# Shaping a minibinder for the flagellar export chaperone FliS

The target is FliS from Myxococcota, possibly a single domain of the protein: MSFAALQYQTARVETASPVQLVVDLYRGAIRFMRQASAFQEAGDTANRGRVLGRAHAIVSELQATLDHDHAPELCEELDRLYDFVLYQITESNIRADASLLQPAIEVMGTLEDAWTQLAGRG

The starting design is a 67-residue minibinder: MSEKSLVEKAKEVAEAILEVAEEHSPDSAAKFINKSIQELYEEAVKSNDDSSKSNPDILIDYIISIH

Folding the sequences together gives this model.
Amino acid sequence: MSFAALQYQTARVETASPVQLVVDLYRGAIRFMRQASAFQEAGDTANRGRVLGRAHAIVSELQATLDHDHAPELCEELDRLYDFVLYQITESNIRADASLLQPAIEVMGTLEDAWTQLAGRG
Amino acid sequence: MSEKSLVEKAKEVAEAILEVAEEHSPDSAAKFINKSIQELYEEAVKSNDDSSKSNPDILIDYIISIH
């Protein structure tokens, strides 16, 4: 790793907003679920599975990073919503049924709207 | 559980997120709810060799790589 690359990494970490990072993850997960629907319409099973796996990984990390010690009731509710989203992603792949993604997309979009409002305040 | 019930719950949770932020900055609220998100991003940046990659792509690609 070059000295210039290290300086770039340091600056990038120091300027990253935690709330924007959360928004980015939500948008990524939603984008991958929408891509999965498009791949299913195209009959592209391999790419559908690939992007569903990506969406699943993002939502899993959102769930894993919850701080149940500081906001236990809110985190418990988020945990349940993430469980639902993860279940819908998995079932849509197993059943080859992209309609199962729509409720998951709506839940994630509703939550993302709150985070996006926060990012706009800061 | 029905879709409408889950979406209504999501709206209630979304409002709760905004309420946490009323007593904190947006970044502090994010840390309160997702405490290790900044640490996850720091690890993603350390693992990334492509200085042209956007912040979302750095974080998302890292998450995918560890799953």
């Amino acid at each position: 790793m070059s000295f210039a690359a290290l300086q770039y990494q340091t600056a990038r970490v120091e300027t990253a907003s935690p709330v924007q990072l959360v928004v980015d993850l939500y948008r990524g997960a939603i984008r991958f679920m929408r891509q999965a629907s498009a791949f299913q319409e195209a009959g592209d099973t391999a790419n559908r599975g690939r992007v569903l796996g990506r969406a699943h990984a993002i939502v899993s990390e959102l769930q894993a990073t919850l701080d149940h010690d500081h906001a236990p009731e809110l985190c418990e509710e988020l945990d349940r919503l993430y469980d639902f989203v993860l279940y819908q992603i998995t079932e849509s792949n197993i059943r080859a049924d992209a309609s199962l993604l729509q409720p998951a997309i709506e839940v994630m979009g509703t939550l993302e709207d709150a985070w996006t409002q926060l990012a706009g305040r800061g | 559980m029905s879709e409408k019930s889950l979406v209504e719950k999501a709206k209630e949770v979304a409002e709760a997120i905004l309420e946490v932020a009323e007593e904190h900055s947006p970044d502090s609220a994010a840390k309160f709810i997702n405490k290790s998100i900044q640490e996850l991003y720091e690890e993603a940046v350390k693992s990334n060799d492509d200085s042209s990659k956007s912040n979302p792509d750095i974080l998302i690609d890292y998450i995918i790589s560890i799953h």

The site is mostly helical, with hydrophobic target residues such as Leu21, Leu74 and Trp115, charged ones such as Arg12 and Glu61, and a loop around Asp67. The binder meets it with four helices and their loops. All structures are computed, as is every verdict on whether binding rises, falls or holds. Each step makes one or more swaps in the working design, the best binder so far.

## The central loop and the helices beyond it

Problem 1. Binder Asn34, in the loop after helix 2, hydrogen-bonds to target Thr65 and the backbone of Leu62. Is the effect of N34H on affinity positive, negative or null?

Solution. Positive, by prediction, so N34H enters the working design. Histidine keeps those bonds, adds one to target Tyr82, and nestles against Val22, Leu62, Leu66, Tyr82 and Trp115. Its ring probably fills the pocket better while still satisfying the polar groups there.

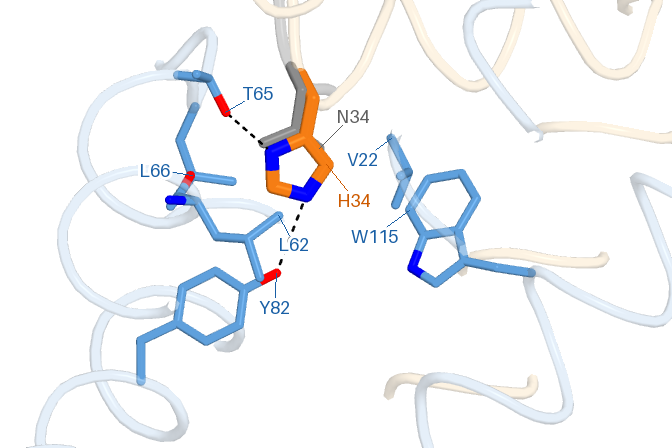
N34H, with the old side chain gray, the new one orange, and target Val22, Leu62, Thr65, Leu66, Tyr82 and Trp115 blue. Here and below, any dashes link polar atoms that lie close in one sampled model; a bond that most other predictions lack is treated as absent in the text.

Problem 2. Binder Pro56, in helix 4, rests against target Asp24. How does P56R affect the thermodynamic favourability of binding?

Solution. It is computed to be essentially unaffected, and proline stays. Arginine forms a salt bridge with target Asp24 but also approaches Arg27, so attraction and repulsion may cancel.

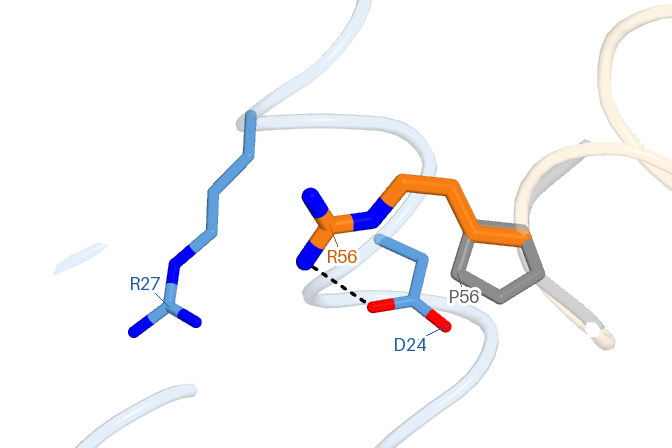
P56R beside target Asp24 and Arg27.

Problem 3. Binder Ile33 touches target Leu74 and Trp115 and pairs backbones with Asp67. Binder Tyr41 lies against target Arg12, Ala16 and Leu21, while binder Lys53 bonds through its backbone to Arg12. Would I33T+Y41T+K53G hurt how the binder sticks?

Solution. Yes, it is predicted to hurt badly, and the swaps are dropped. Thr33 keeps the backbone bond but trades target Trp115 for Cys75 and Leu78. Thr41 retains only Leu21, and Gly53 has no lasting contact. Binder Asp27 also loses its hydrogen bonds to target Ser17 and the Val19 backbone. Lost hydrophobic bulk is a plausible cause, though no swap can be singled out.

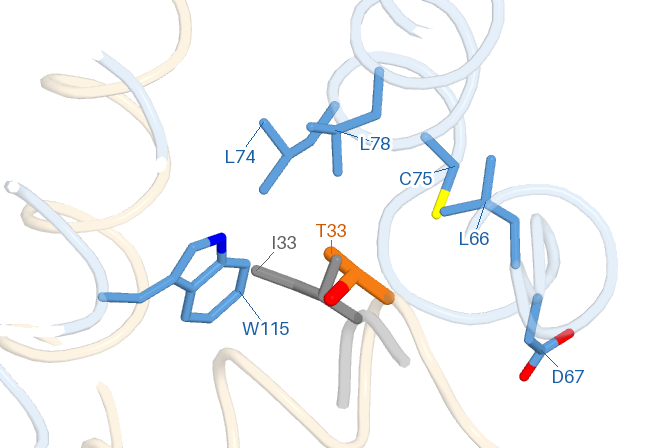
I33T among target Asp67, Leu74, Cys75, Leu78 and Trp115.

Problem 4. Binder Glu42, in helix 3, touches target Val13. Assume E42F is introduced. Is binding predicted to drop?

Solution. No, it is predicted to stay level, and glutamate remains. Phenylalanine still meets only target Val13, so the ring apparently finds little extra surface to cover.

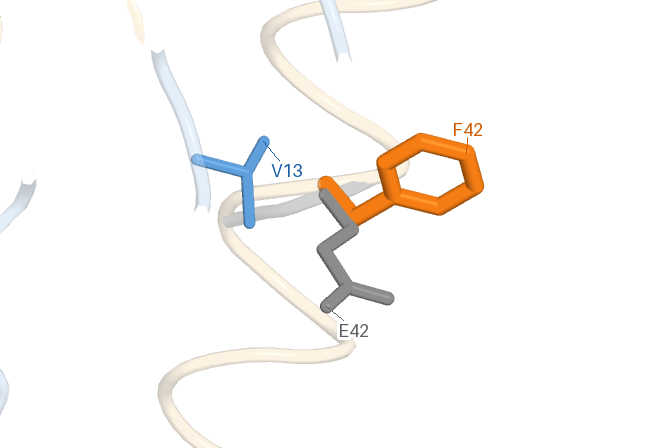
E42F next to target Val13.

## Around target Glu61 and the hydrophobic faces

Problem 5. Binder Leu40, in helix 3, leans on target Glu61. Does the L40H variant gain or lose affinity compared with the working design?

Solution. It loses predicted affinity, so leucine is kept. Histidine hydrogen-bonds to target Glu61 in place of the packing, while binder Asp27 loses its bond to the Val19 backbone and binder Tyr41 leaves Arg12. The new bond may not repay the disturbed fit.

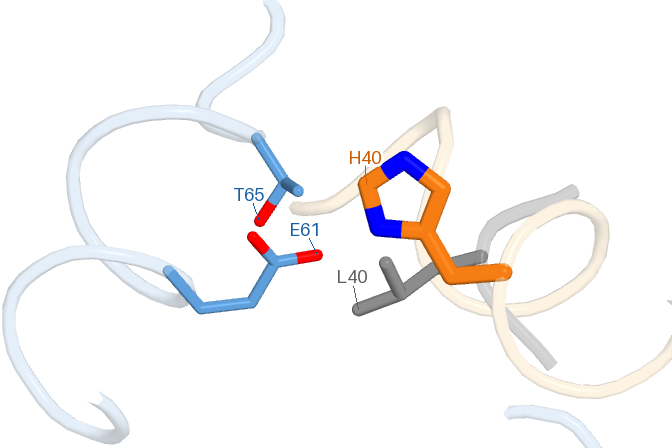
L40H near target Glu61 and Thr65.

Problem 6. Binder Leu59, in helix 4, sits against target Leu21 and Leu25. Can I order L59A without worrying about losing binding?

Solution. Yes, binding is expected to hold steady, though without a gain the swap is not adopted. Alanine only grazes target Leu25. The contacts do not explain why this lost packing costs so little.

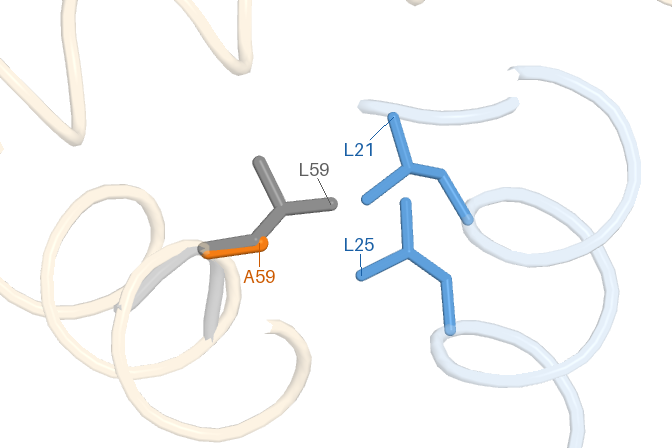
L59A facing target Leu21 and Leu25.

Problem 7. Binder Val13, in helix 1, fits among target Glu77, Leu78, Leu81 and Leu111. Is the effect of V13I on affinity positive, negative or null?

Solution. Null in the model, and valine stays. Isoleucine additionally reaches target Leu74, but binder Ile17 loses that same contact. The packing seems to be redistributed with no net gain.

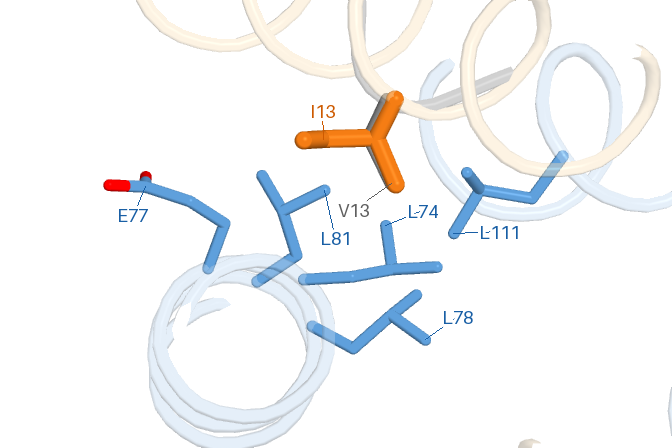
V13I among target Leu74, Glu77, Leu78, Leu81 and Leu111.

Problem 8. Binder Leu40 touches target Glu61, and binder Ser51 contacts target Tyr8, partly through a backbone hydrogen bond. The binder's terminal His67 touches target Ala57 and hydrogen-bonds to Glu61. How does L40Y+S51R+H67F affect the favourability of binding?

Solution. The computed favourability goes down, and the set is discarded. Tyr40 bonds to target Glu61 and reaches Thr65, Arg51 touches Tyr8 without the backbone bond, and Phe67 finds no stable partner. Binder Asp27 loses its hydrogen bonds too. Blame cannot be assigned, but as with L40H, a polar ring at position 40 accompanies a disturbance at Asp27.

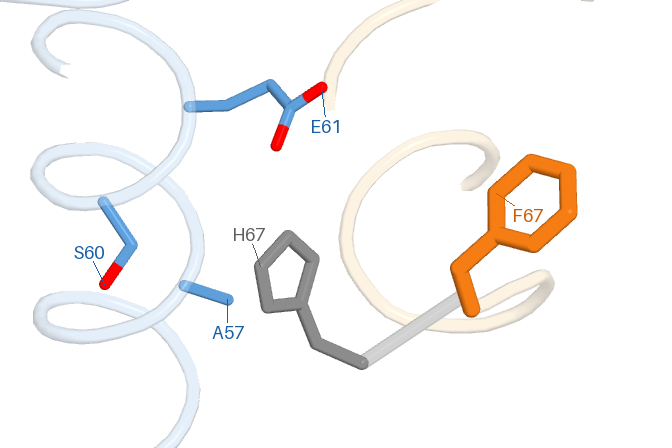
H67F with target Ala57, Ser60 and Glu61.

## The rim and the patch around target Pro18

Problem 9. Binder Lys9, in helix 1, lies against target Leu81. Would K9A hurt how the binder sticks?

Solution. No, the prediction shows no real effect, and the working design is unchanged. Alanine hardly reaches target Leu81, suggesting that the lysine's contact contributes little.

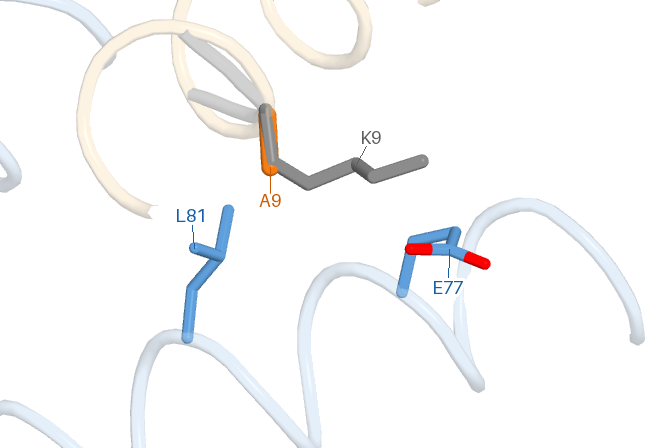
K9A near target Glu77 and Leu81.

Problem 10. Binder Ile64, in helix 4, touches target Arg54. Assume I64W is introduced. Is binding predicted to drop?

Solution. No, it is predicted to stay about the same, so isoleucine remains. Tryptophan covers target Gly53 as well as Arg54, and binder Asp61 gains a salt bridge to Arg54, while binder Ile63 loses target Ile58. The additions may be too exposed to matter.

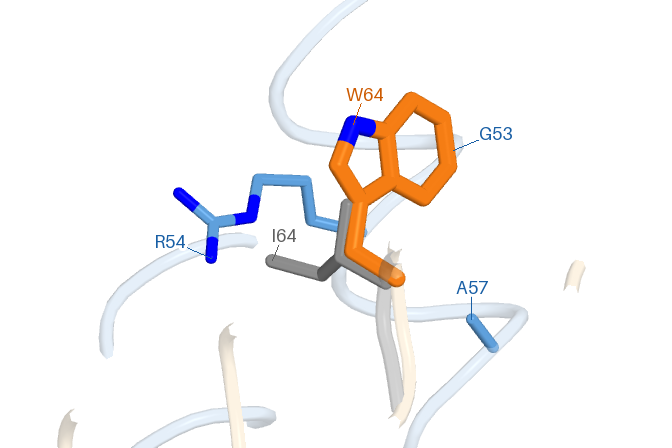
I64W beside target Gly53, Arg54 and Ala57.

Problem 11. Binder Lys46, in helix 3, only brushes target Gln9. Does the K46E variant gain or lose affinity?

Solution. Neither; modelled affinity is conserved, and lysine stays. Glutamate is just as marginal a neighbour of target Gln9, which probably explains why reversing the charge matters so little.

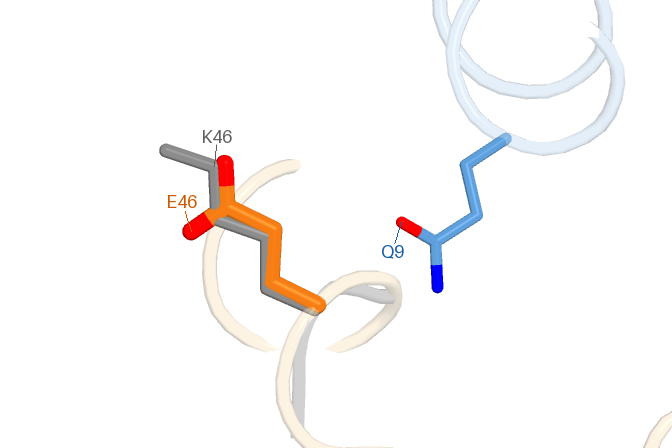
K46E near target Gln9.

Problem 12. Binder Ile37 touches target Pro18 and Leu21, binder Gln38 skims target Val13 and Pro18, and binder His67 contacts target Ala57 and Glu61. Can I order I37V+Q38Y+H67F without worrying about losing binding?

Solution. No, binding is predicted to drop, and none of the swaps is kept. Val37 shifts to target Val22 and Thr65. Tyr38 settles against Val13 and Pro18 and bonds to the Val13 backbone. Phe67 touches Ala57, Ser60 and Glu61 but cannot supply histidine's hydrogen bond. H67F also features in step 8, which makes it a suspect without isolating it.

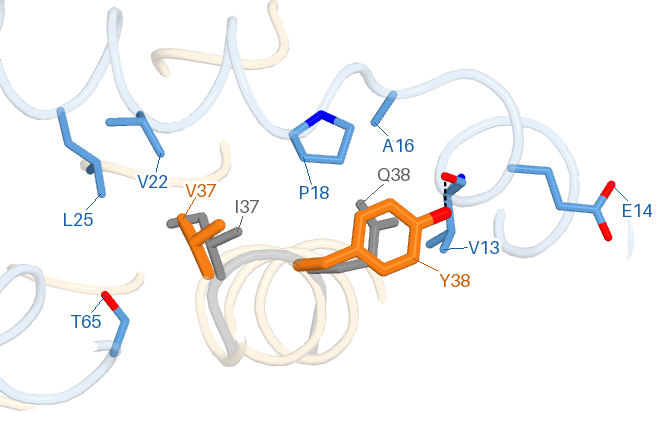
I37V and Q38Y with target Val13, Pro18, Val22 and Thr65.

Problem 13. Binder Glu3 touches target Pro103, binder Ala30 meets target Pro18 and Val19, and binder Ile60 rests on target Phe32 and Ile58. Is the effect of E3R+A30L+I60A on affinity positive, negative or null?

Solution. Strongly negative in the model, so the set is rejected. Arg3 still touches target Pro103, Leu30 extends to Val22 and Trp115, and Ala60 gives up Phe32 while gaining Arg54. Binder Asp27 again loses its hydrogen bonds. Leucine may wedge helix 2 away, or alanine may leave a hollow; this step cannot separate the two.

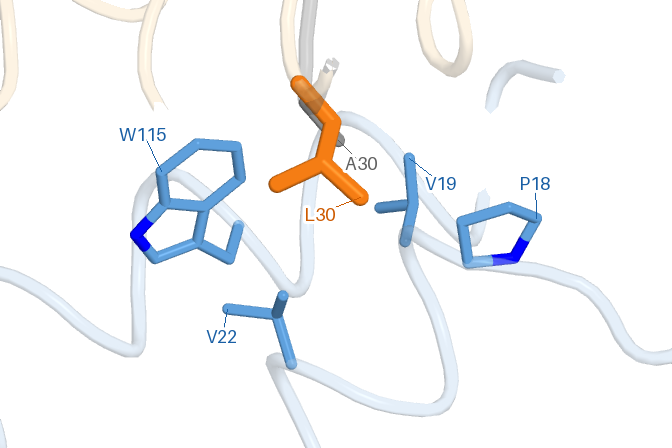
A30L among target Pro18, Val19, Val22 and Trp115.

## Helix 3, helix 1 and the central loop

Problem 14. Binder Tyr41, in helix 3, lies against target Arg12, Ala16 and Leu21. How does Y41F affect the favourability of binding?

Solution. The predicted favourability goes up, and Y41F joins N34H in the working design. Phenylalanine keeps those neighbours and adds target Val13. Tyrosine's hydroxyl has no hydrogen bond to the target, so removing it probably suits this largely nonpolar patch while preserving the ring that threonine lacks in step 3.

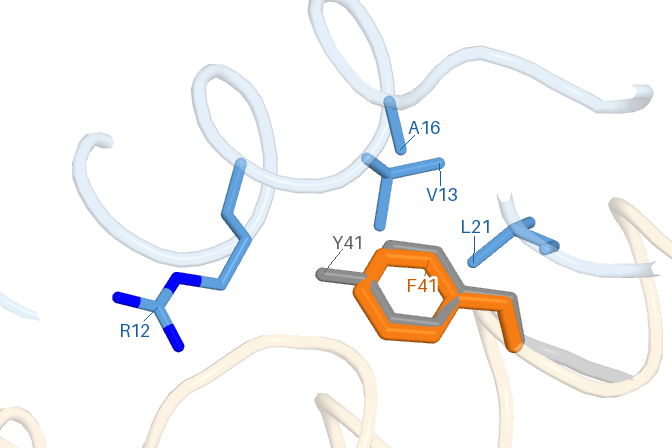
Y41F against target Arg12, Val13, Ala16 and Leu21.

Problem 15. Binder Val7 touches target Glu106, binder Phe32 meets target His70 and Ala71, and binder Ile37 contacts target Pro18, Leu21 and Val22. Would V7R+F32Y+I37V hurt how the binder sticks?

Solution. No, little change is predicted, and the working design stands. Arg7 forms a salt bridge with target Glu106 and Tyr32 bonds to the His70 backbone, but Val37 retains only Val22. The polar gains may offset the lost packing.

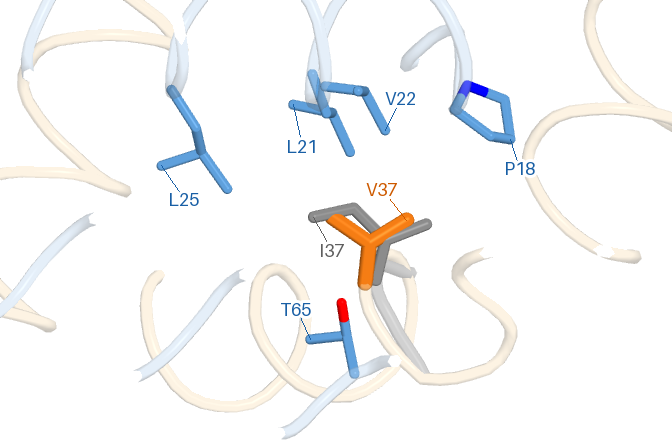
I37V with target Pro18, Leu21 and Val22.

Problem 16. Binder Gln38, in helix 3, now just skirts target Val13 and Ala16. Assume Q38L is introduced. Is binding predicted to drop?

Solution. No, it is predicted to stay level, and glutamine remains. Leucine reaches target Pro18, while binder Pro26 slips off Val19, perhaps an even trade.

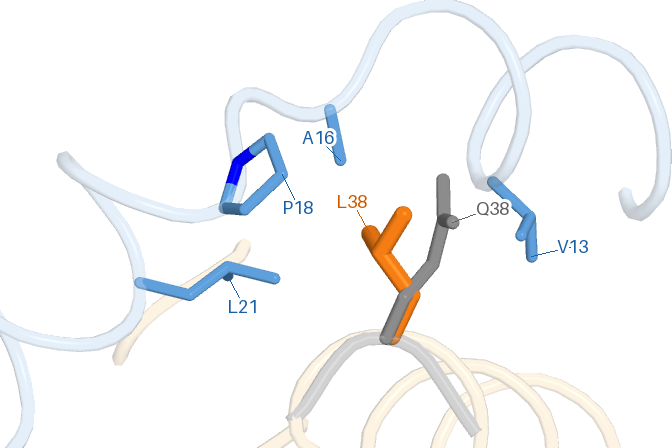
Q38L near target Val13, Ala16, Pro18 and Leu21.

Problem 17. Binder Val7 touches target Glu106, and binder Lys9 touches target Leu81. Binder Lys35, in the central loop, lies against target Asp67 and pairs backbones with Thr65. Does the V7R+K9A+K35G variant gain or lose affinity?

Solution. It gains predicted affinity, and all three swaps are carried forward. Arg7 forms the salt bridge with target Glu106, and Ala9 scarcely meets Leu81. Gly35 leaves Asp67 but keeps its backbone bond to Thr65, and binder Ser36 now pairs with that backbone too. Glycine's flexibility may let the loop settle closer. K9A alone and the earlier set containing V7R are both neutral, which points toward K35G, but it is never tested by itself.

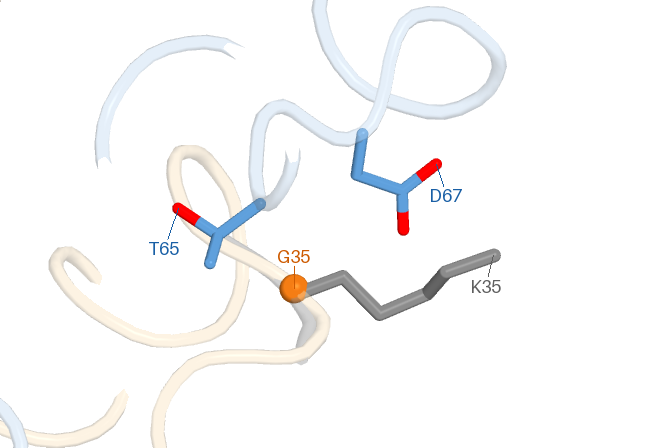
K35G beside target Thr65 and Asp67.

## What this target wants from a binder

The best design carries V7R+K9A+N34H+K35G+Y41F: MSEKSLREAAKEVAEAILEVAEEHSPDSAAKFIHGSIQELFEEAVKSNDDSSKSNPDILIDYIISIH

It is predicted to bind far better than the starting design, and its interface is modelled with confidence.

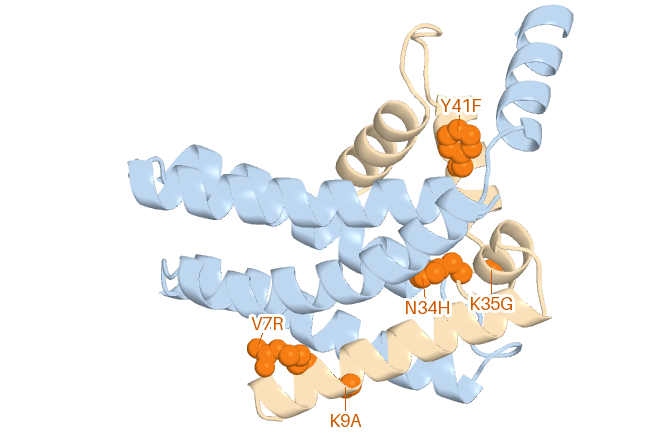
The whole final complex, with the target pale blue, the binder pale orange and the side chains that differ from the start as orange spheres.

The predictions most clearly favour two rings on the binder: histidine at 34, combining packing and hydrogen bonds in the pocket by target Leu62, Tyr82 and Trp115, and phenylalanine at 41, covering target Arg12, Val13, Ala16 and Leu21. As a group, they also favour arginine at 7 opposite target Glu106, alanine at 9 and glycine at 35, with the loop backbone paired to target Thr65.

Hydrophobic binder residues 13, 17, 18, 33, 60 and 63 supply much of the remaining modelled interface. Binder Asp27 looks worth protecting, since its hold on target Ser17 and Val19 weakens in most of the variants that fare worse.

The predictions favour leucine over a polar ring at binder position 40. With less certainty, because these swaps come only in combinations, they argue against enlarging Ala30, shrinking Ile33, Ile60 or the ring at 41, and replacing Lys53 with glycine or His67 with phenylalanine. Added bulk at 38, 42 or 64 and altered charge at 46 or 56 bring no predicted benefit on their own.